# Reading a nanobody interface on a bacterial pterin-4-alpha-carbinolamine dehydratase, one substitution at a time

Target, a putative pterin-4-alpha-carbinolamine dehydratase from Bacteria: MATFTETQINEHLAGLEGWTTDGVAIEKRFEFDDFKAAFDFMATAAPKIDALDHHPEWTNVYNRVDVRLSSHDVGGVTERDLELAGILDRIATAQ
Starting nanobody (VHH): EVQLVESGGGLVQAGGSLRLSCAASGSTLGDFSNRWYRQAPGKQRELVASIYLLGSTNYVDSVKGRFTISRDNAENTLYLQMNSLKPEDTAVYYCWDIGLDLGLPDYWGQGTQVTVSS

Modelled complex:
């Protein structure tokens, strides 16, 4: 699986909302109405994440979930990270 | 309702070829990654090939150079071209899709049997 350069990452992120990159990962802060909504987002995502076999680094504080996606085995951003970003966006929108 | 239906399996001599098809309904293939898995008798199901939304592919080492995963958006169909088949490729082959339904983790077809005789 090939990693993207920072330029390629930014090109792909142009089609997504709220994702940024530092060249080695992509990140987004999701904000919800309250803790229950933030937790429900994570709980809804978990079965999909397991089925994909691609796991985020993420942190929940009250109504926020900060997500960081990278492909540690190759040390950068791959299509797997972009796929999971799209799935998380879909789940957040459905909440 | 998402349904995945595999076809194209059968009995083939070693060195032969088969093309598996997976017709999808209730889901649009290619919105996310799609995969082929296989399961030989008495063994755990293993990933064979993946194709991602931007078209890059990945294969288990044992099939690299012999198998090709592809997708036809117009037909909503996933394919696995299997060349230079070996007896150890004998298995039930399953189509997989992550699916858009948030109530289920993923979707599987019923499987199609591939038997490679020596």
């Amino acid at each position: 699986m090939a990693t993207f350069t920072e330029t390629q990452i930014n090109e792909h992120l142009a089609g997504l909302e709220g994702w940024t990159t530092d060249g080695v990962a992509i990140e987004k802060r999701f904000e919800f109405d309250d803790f229950k909504a933030a937790f429900d987002f994570m709980a809804t995502a978990a079965p999909k994440i397991d089925a994909l076999d691609h796991h985020p680094e993420w942190t929940n504080v009250y109504n926020r979930v900060d997500v960081r996606l990278s492909s540690h085995d190759v040390g950068g951003v791959t299509e797997r990270d972009l796929e999971l970003a799209g799935i998380l966006d879909r789940i957040a929108t459905a909440q | 309702e998402v349904q995945l239906v595999e076809s194209g399996g059968g009995l083939v001599q070693a060195g032969g070829s088969l093309r598996l098809s997976c017709a999808a309904s209730g889901s649009t293939l290619g919105d996310f990654s799609n995969r082929w898995y296989r399961q030989a008798p008495g063994k755990q199901r293993e990933l064979v090939a993946s194709i991602y939304l931007l078209g890059s592919t990945n294969y288990v080492d044992s099939v690299k150079g012999r198998f090709t995963i592809s997708r036809d958006n117009a037909e909503n169909t996933l394919y696995l071209q299997m060349n230079s088949l070996k007896p150890e490729d004998t298995a039930v082959y399953y189509c997989w899709d992550i699916g858009l339904d948030l109530g289920l983790p993923d979707y599987w077809g019923q499987g199609t049997q591939v038997t490679v005789s020596s």

Both chains are numbered sequentially as shown, so nanobody positions will not match the usual antibody schemes. Nothing here was measured in the lab: the structures and the binding effects are all computational predictions.

The site is mostly helical. On the target, P47, K48, A51 and L52 form one patch, and E79, R80, E83, I87, R90 and I91 form another, with H12 and the loop residue M1 at the edge. It mixes greasy spots (A51, L52, I87, I91) with charged ones: E79 and E83 are acidic, K48, R80 and R90 basic.

In the starting model, all three binder loops took part. From CDR1, F32 lay against E83, G86, I87 and R90, S33 hydrogen-bonded to E83, and R35 reached the backbone of A51 and L52. From CDR2, Y52, L53, L54 and S56 covered the E79 to E83 stretch. From CDR3, W96, I98 and their neighbours covered the K48 side, with several hydrogen bonds from the binder's own backbone to K48.

Each candidate below was compared with the baseline, meaning the best design up to that point.

## 1. F32Y

The first substitution was in CDR1, where the binder's F32 packed against target residues E83, G86, I87 and R90. Tyrosine keeps the aromatic ring and adds a hydroxyl. Predicted binding was essentially unchanged, so the baseline kept F32. In the model, Y32 still packed on E83 and I87, lost G86, and exchanged its packing on R90 for a hydrogen bond to that residue. The likely reading is an even trade: some greasy contact given up, one polar contact gained.

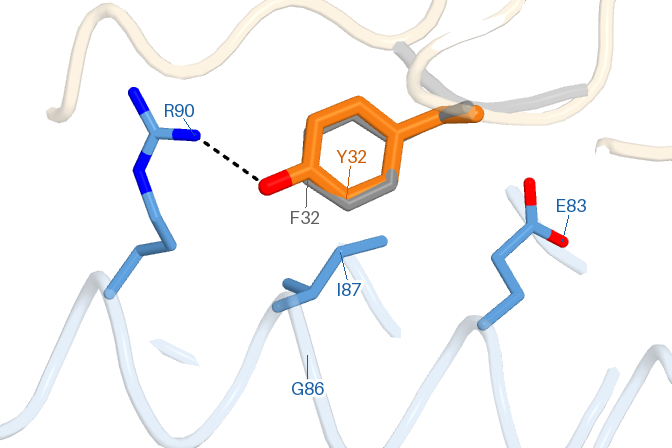
Close-up of F32Y, with the old side chain in gray, the new one in orange, and target residues E83, G86, I87 and R90 in blue. These views use one predicted model apiece and draw its polar contacts as dashes; some don't hold up in repeat predictions, and the text doesn't count them.

## 2. I98P

In CDR3, the binder's I98 packed on K48, L52 and I87 of the target, while its backbone hydrogen-bonded to K48. This candidate put proline there. It was predicted to bind worse, and the baseline stayed as it was. P98 kept the backbone hydrogen bond to K48 but none of the packing. Elsewhere, F32 lost G86 and L54 lost H12. Proline's compact ring probably could not replace the greasy surface of isoleucine.

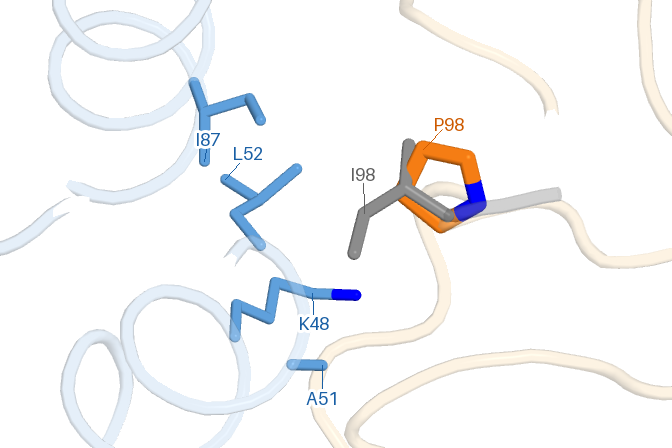
Close-up of I98P, with target residues K48, A51, L52 and I87.

## 3. F32I/Y52H/G99R

Three substitutions arrived together. F32 packed on E83, G86, I87 and R90; Y52, in CDR2, packed on M1, E79 and R80; and G99, in CDR3, gave a backbone hydrogen bond to K48. The candidate was expected to hurt binding severely, and the baseline was retained. The model gave no trustworthy placement of the new side chains, so there are no new contacts to interpret. One plausible problem is R99, which brings a positive charge towards the positive K48, but two aromatic side chains were altered as well and the blame cannot be divided.

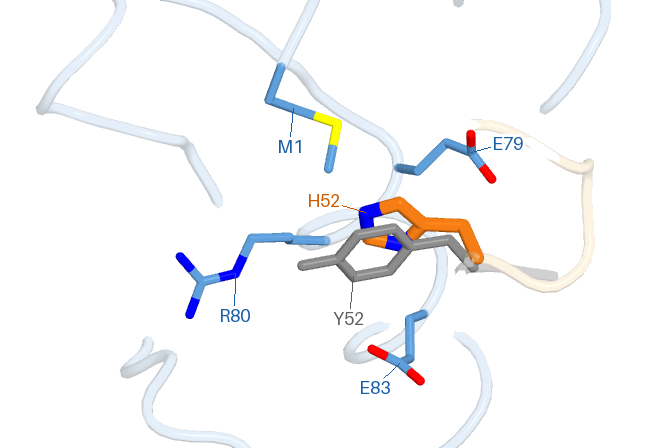
Close-up of Y52H, the variant laid onto the earlier design's pose, with target residues M1, E79, R80 and E83.

## 4. G55R/S56R/G99R

This candidate placed three arginines in the loops. In CDR2, G55 came only lightly near E79, while S56 hydrogen-bonded to E79 through both its backbone and its side chain. In CDR3, G99 again supplied its backbone hydrogen bond to K48. The modelled interface deteriorated drastically, and none of the three was carried forward. The binder could not be docked with any certainty. Arginine is opposite in charge to E79, so attraction there might have been hoped for; crowding from three long side chains in place of very small ones is a reasonable guess at the trouble, though the substitutions were not separated.

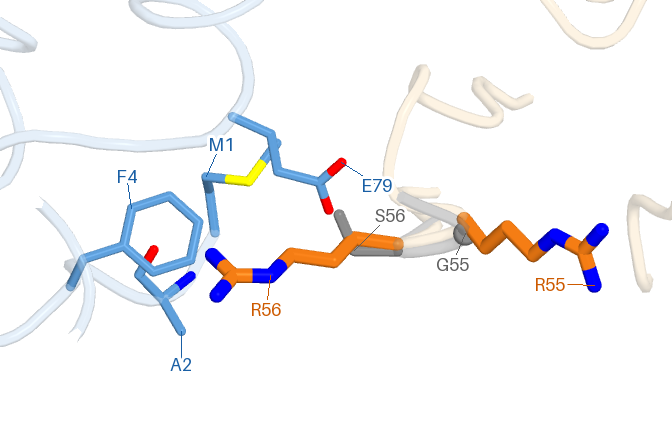
Close-up of S56R and G55R, the variant laid onto the earlier design's pose, with target residues M1, A2, F4 and E79.

## 5. L53F

L53 sits in CDR2 and packed on the target's E83. Phenylalanine offers a larger, aromatic surface at the same spot. The prediction barely moved, and L53 remained in the baseline. F53 spread over more of the target, packing on E79, L82 and E83. The extra contact seemingly bought little, perhaps because two of those three neighbours are charged and gain little from a greasy ring.

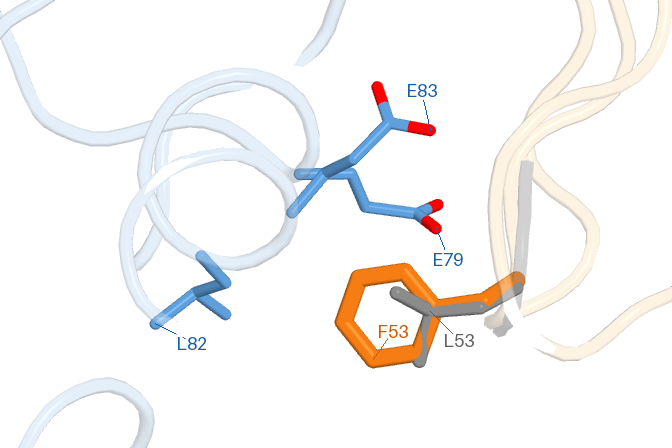
Close-up of L53F, with target residues E79, L82 and E83.

## 6. S33K/W96L/L104D

Here one substitution fell in CDR1 and two in CDR3. S33 hydrogen-bonded to E83 through both backbone and side chain, W96 packed on A51, and L104 contributed a backbone hydrogen bond to K48. Together the three were predicted to diminish binding greatly, so the baseline did not change. No reliable arrangement of the complex emerged. The loss of tryptophan's broad aromatic surface may have contributed, but with three changes at once that is only one candidate explanation.

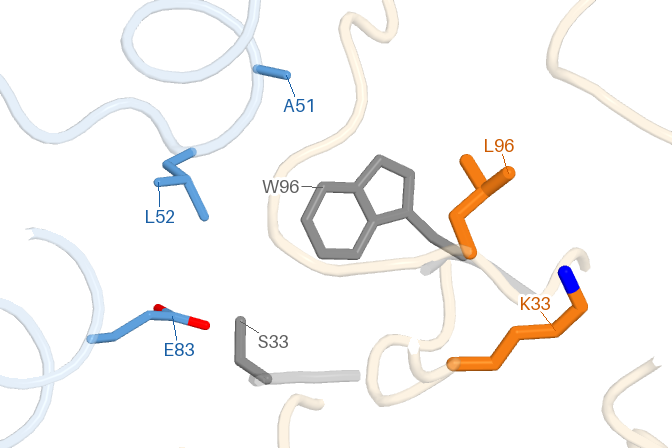
Close-up of S33K and W96L, the variant laid onto the earlier design's pose, with target residues A51, L52 and E83.

## 7. P105Y

Near the end of CDR3, the binder's P105 packed on the target's P47. Tyrosine is much bulkier. The candidate was predicted to bind worse, and P105 stayed. Y105 lost the packing on P47 and formed a backbone hydrogen bond to K48 instead. Around it, R35 no longer packed on L52, W96 no longer packed on A51, and D101 lost its backbone hydrogen bond to K48. The larger side chain probably disturbed its neighbours more than the new hydrogen bond could repay.

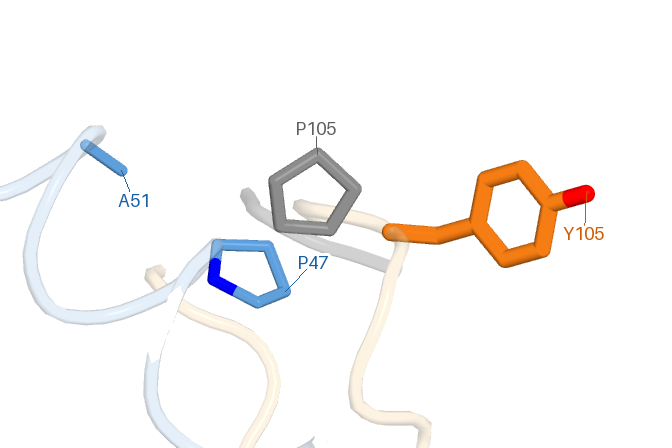
Close-up of P105Y, with target residues P47 and A51.

## 8. L104A

L104, also in CDR3, met the target through a backbone hydrogen bond to K48; its side chain had no listed contact. Cutting that side chain back to alanine left the prediction about level, and the baseline was kept. A104 made the same hydrogen bond, as might be expected when the bond comes from the backbone. The one loss was F32's packing on R90, with no visible cost.

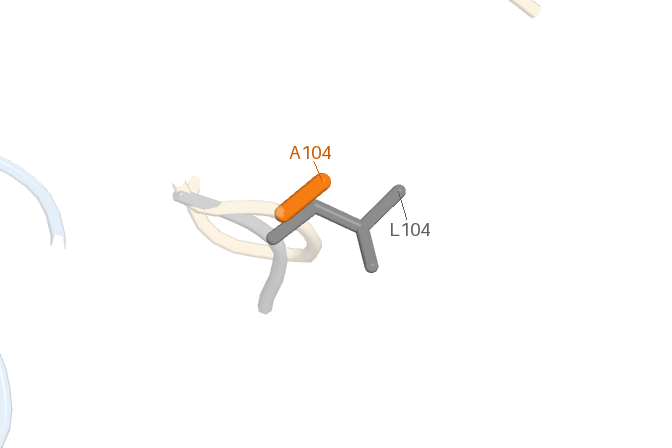
Close-up of L104A, where no target residue is close enough to be drawn.

## 9. S56V

S56 alone was the next position, with its backbone and side-chain hydrogen bonds to E79. Valine is similar in size but cannot hydrogen-bond through its side chain. The candidate came out roughly equal to the baseline, which therefore kept serine. V56 packed on E79, and neither hydrogen bond remained. That packing may have compensated for the lost polar contacts.

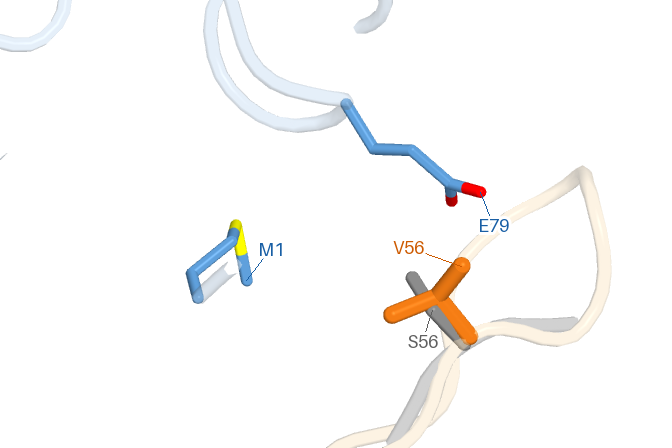
Close-up of S56V, with target residues M1 and E79.

## 10. L54D

L54, in CDR2, packed on H12 and E79 of the target and added a backbone hydrogen bond to E79. This substitution replaced its greasy side chain with an acidic one. It was expected to hurt badly, and L54 was kept. The model lost confidence in how the binder sits, so no replacement contacts can be named. Like charges offer a simple explanation: aspartate and E79 are both negative and would repel each other.

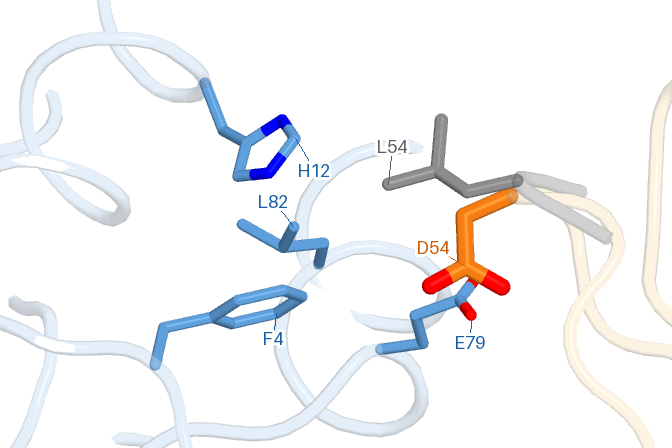
Close-up of L54D, the variant laid onto the earlier design's pose, with target residues F4, H12, E79 and L82.

## 11. L53P

Position 53 came up again, this time as proline in place of the leucine that packed on E83. The modelled interface improved, and L53P became part of the new baseline. P53 itself made only slight contact with E79. Its neighbours gained: Y52 now also packed on E83, S56 packed on E79, and W96 moved its packing from A51 to L52. Against that, G99 and D101 lost their backbone hydrogen bonds to K48. Proline restricts the backbone, so a stiffer CDR2 loop is a possible reason, but the contacts alone do not settle it.

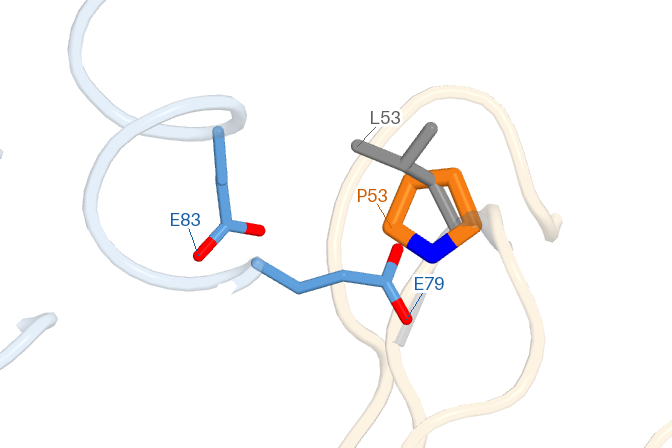
Close-up of L53P, with target residues E79 and E83.

## 12. S33Y

In the new baseline, S33 still made its backbone and side-chain hydrogen bonds to E83. Tyrosine keeps a hydroxyl but places it at the end of a large ring. Predicted binding fell steeply, and S33 was retained. The binder's position on the target could no longer be modelled dependably. Since the hydroxyl was preserved in kind, size is the likelier culprit: there may be no room for a ring here.

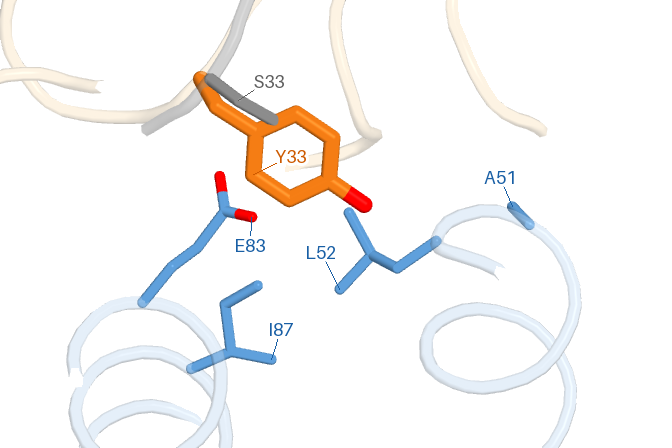
Close-up of S33Y, the variant laid onto the earlier design's pose, with target residues A51, L52, E83 and I87.

## 13. G103N

G103 lies in CDR3 and made only passing contact with T44 of the target. Asparagine gives it a polar side chain. The change was predicted to be neutral, so glycine remained. N103 formed no lasting contact with the target, which fits a position that contributes little either way.

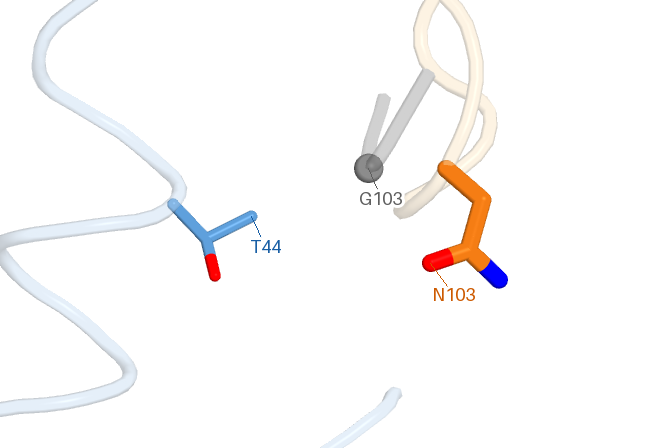
Close-up of G103N, with target residue T44.

## 14. Y52H

Histidine at position 52, seen earlier in a triple change, was now tried alone. In the current baseline, Y52 packed on M1, E79, R80 and E83. The candidate was predicted to bind far worse, and Y52 was kept. Once more there was no dependable pose to read contacts from. Histidine's smaller, more polar ring probably cannot cover the ground that tyrosine does.

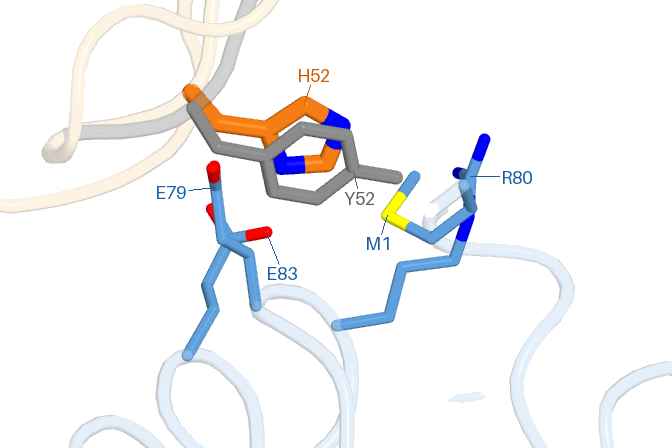
Close-up of Y52H, with target residues M1, E79, R80 and E83.

## 15. R35L

From CDR1, the side chain of R35 hydrogen-bonded to the backbone of A51 and L52 and also packed on L52. Leucine can pack but has no hydrogen-bonding group in its side chain. This substitution was predicted to weaken binding heavily, and R35 stayed in the baseline. L35 only grazed A51 and L52. L100 gained a backbone hydrogen bond to K48, but F32 lost its packing on E83, L54 on H12, and W96 on L52. The missing side-chain hydrogen bonds are the most direct explanation.

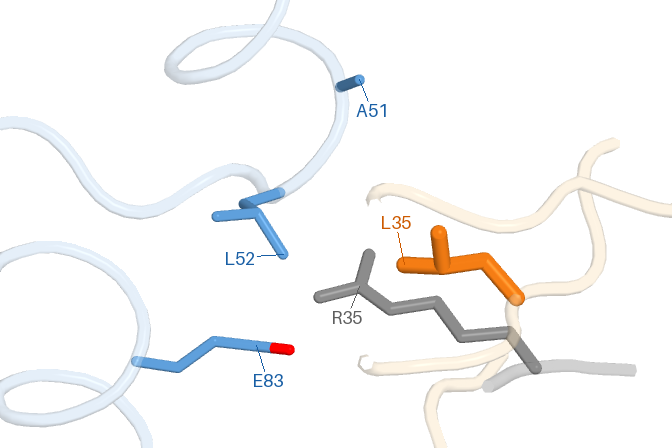
Close-up of R35L, with target residues A51, L52 and E83.

## 16. R35Q

Glutamine was then tried at the same position, against the same R35 contacts with A51 and L52. It is polar like arginine, but shorter and uncharged. The candidate was expected to hurt, though less than leucine had, and arginine was kept. Q35 retained only a light touch on L52. F32 lost E83, L54 lost H12, and L102 lost I91. Polarity without arginine's reach was apparently not enough.

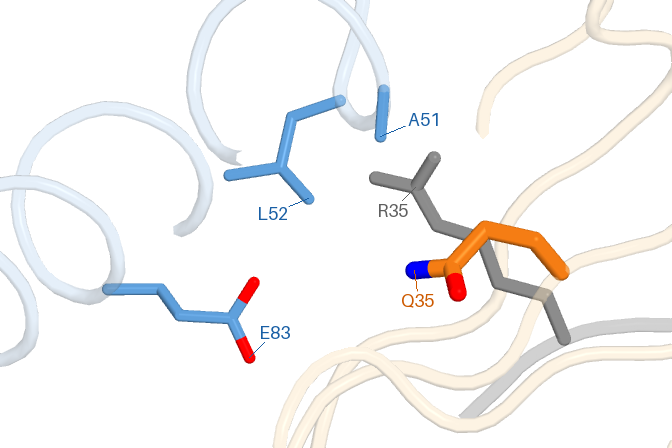
Close-up of R35Q, with target residues A51, L52 and E83.

## 17. I98Q

I98 still packed on K48, L52 and I87, with its backbone hydrogen bond to K48. Glutamine tested whether a polar side chain could stand in. The modelled interface deteriorated, and I98 was retained. Q98 kept its packing on L52 and I87 but lost both contacts with K48. W96 packed on A51 rather than L52, D101 regained a backbone hydrogen bond to K48, P105 packed on P47, and L102 lost K48 and I87. A polar side chain is probably a poor match for the greasy L52 and I87.

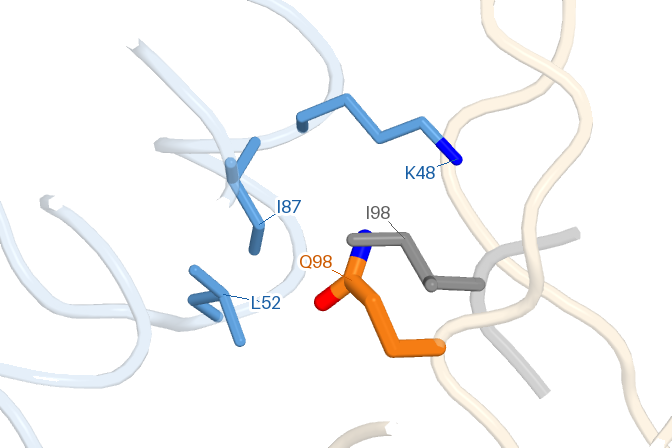
Close-up of I98Q, with target residues K48, L52 and I87.

## 18. L104V

The substitution here trimmed L104, known for its backbone hydrogen bond to K48, to the slightly smaller valine. It was predicted to boost binding, and V104 entered the baseline beside P53. V104 made the same backbone hydrogen bond. G99 and D101 regained theirs to K48, and W96 packed on A51 instead of L52, while F32 lost R90 and L102 lost K48. The restored hydrogen bonds may account for the gain, but why valine should restore them is not evident from the contacts.

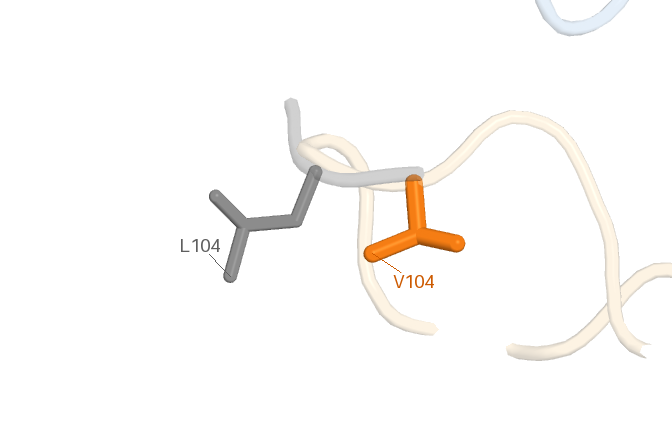
Close-up of L104V, where no target residue is close enough to be drawn.

## 19. F32Y/N58E/L100M

The last candidate combined three substitutions. F32 packed on E83 and I87; N58, in CDR2, lightly touched M1 and R80; and L100, in CDR3, packed on R90. The set was predicted to bind better, and all three were adopted. Y32 kept the packing on E83 and I87. E58 packed on M1 and formed a salt bridge with R80, despite sitting close to the like-charged D73. M100 made only faint contact with R90, but L102 now packed there. The salt bridge is the most obvious gain, though no single change was isolated.

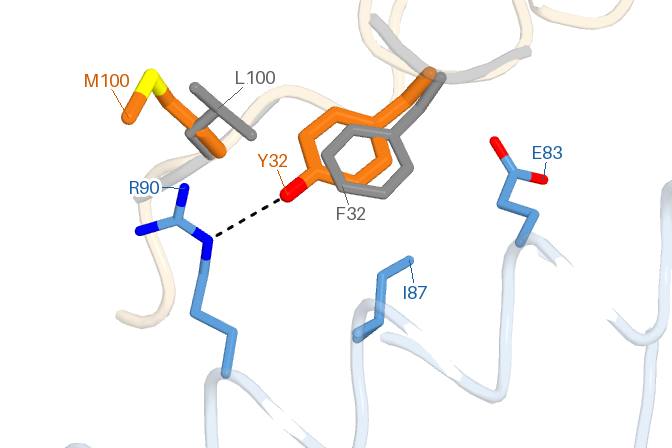
Close-up of F32Y and L100M, with target residues E83, I87 and R90.

The overall best was therefore this last candidate, which carries F32Y, L53P, N58E, L100M and L104V and is predicted to bind far better than the starting design.

Final design: EVQLVESGGGLVQAGGSLRLSCAASGSTLGDYSNRWYRQAPGKQRELVASIYPLGSTEYVDSVKGRFTISRDNAENTLYLQMNSLKPEDTAVYYCWDIGMDLGVPDYWGQGTQVTVSS

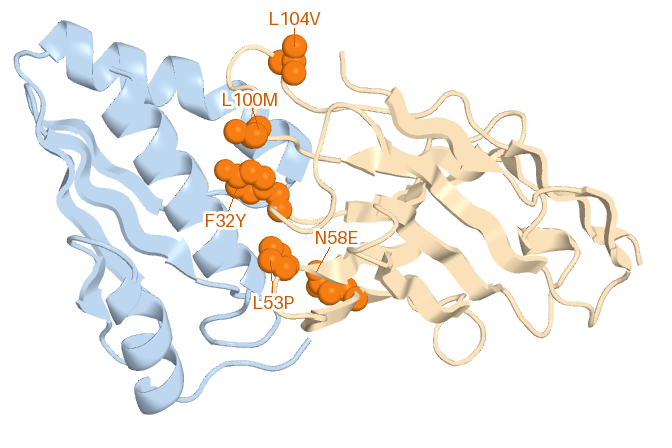
The whole final complex, with the target in pale blue, the binder in pale orange, and the side chains that differ from the start as orange spheres.

## What this target wants from a binder

The predictions favor treating the E79 to E83 stretch as the anchor for CDR1 and CDR2. Position 33 needs to stay small and able to hydrogen-bond to E83; tyrosine alone was predicted to be very damaging. Position 52 needs tyrosine's broad ring, and histidine alone did not replace it. Position 54 should be greasy, not acidic, beside E79. Position 56 is more forgiving, since serine and valine came out level. At 53, proline was favored, while a larger aromatic added contact without predicted benefit. Either aromatic tried at 32 seems acceptable.

On the A51 and L52 side, position 35 calls for arginine, with both its reach and its hydrogen bonds; neither leucine nor glutamine sufficed. Position 98 wants a greasy side chain such as isoleucine, and 105 favors compact proline over tyrosine. Position 104 works through its backbone: alanine was tolerated and valine preferred.

Some lessons stay tentative. An acidic residue at 58 looks well matched to R80, but it was tested only alongside other changes. Arginine at 99, near K48, appeared only in combinations that fared very badly, so it is a risk and not a proven fault. W96 was likewise never altered alone. Overall, the predictions favor keeping the backbone hydrogen bonds to K48, matching opposite charges, and avoiding bulk where the interface is tight.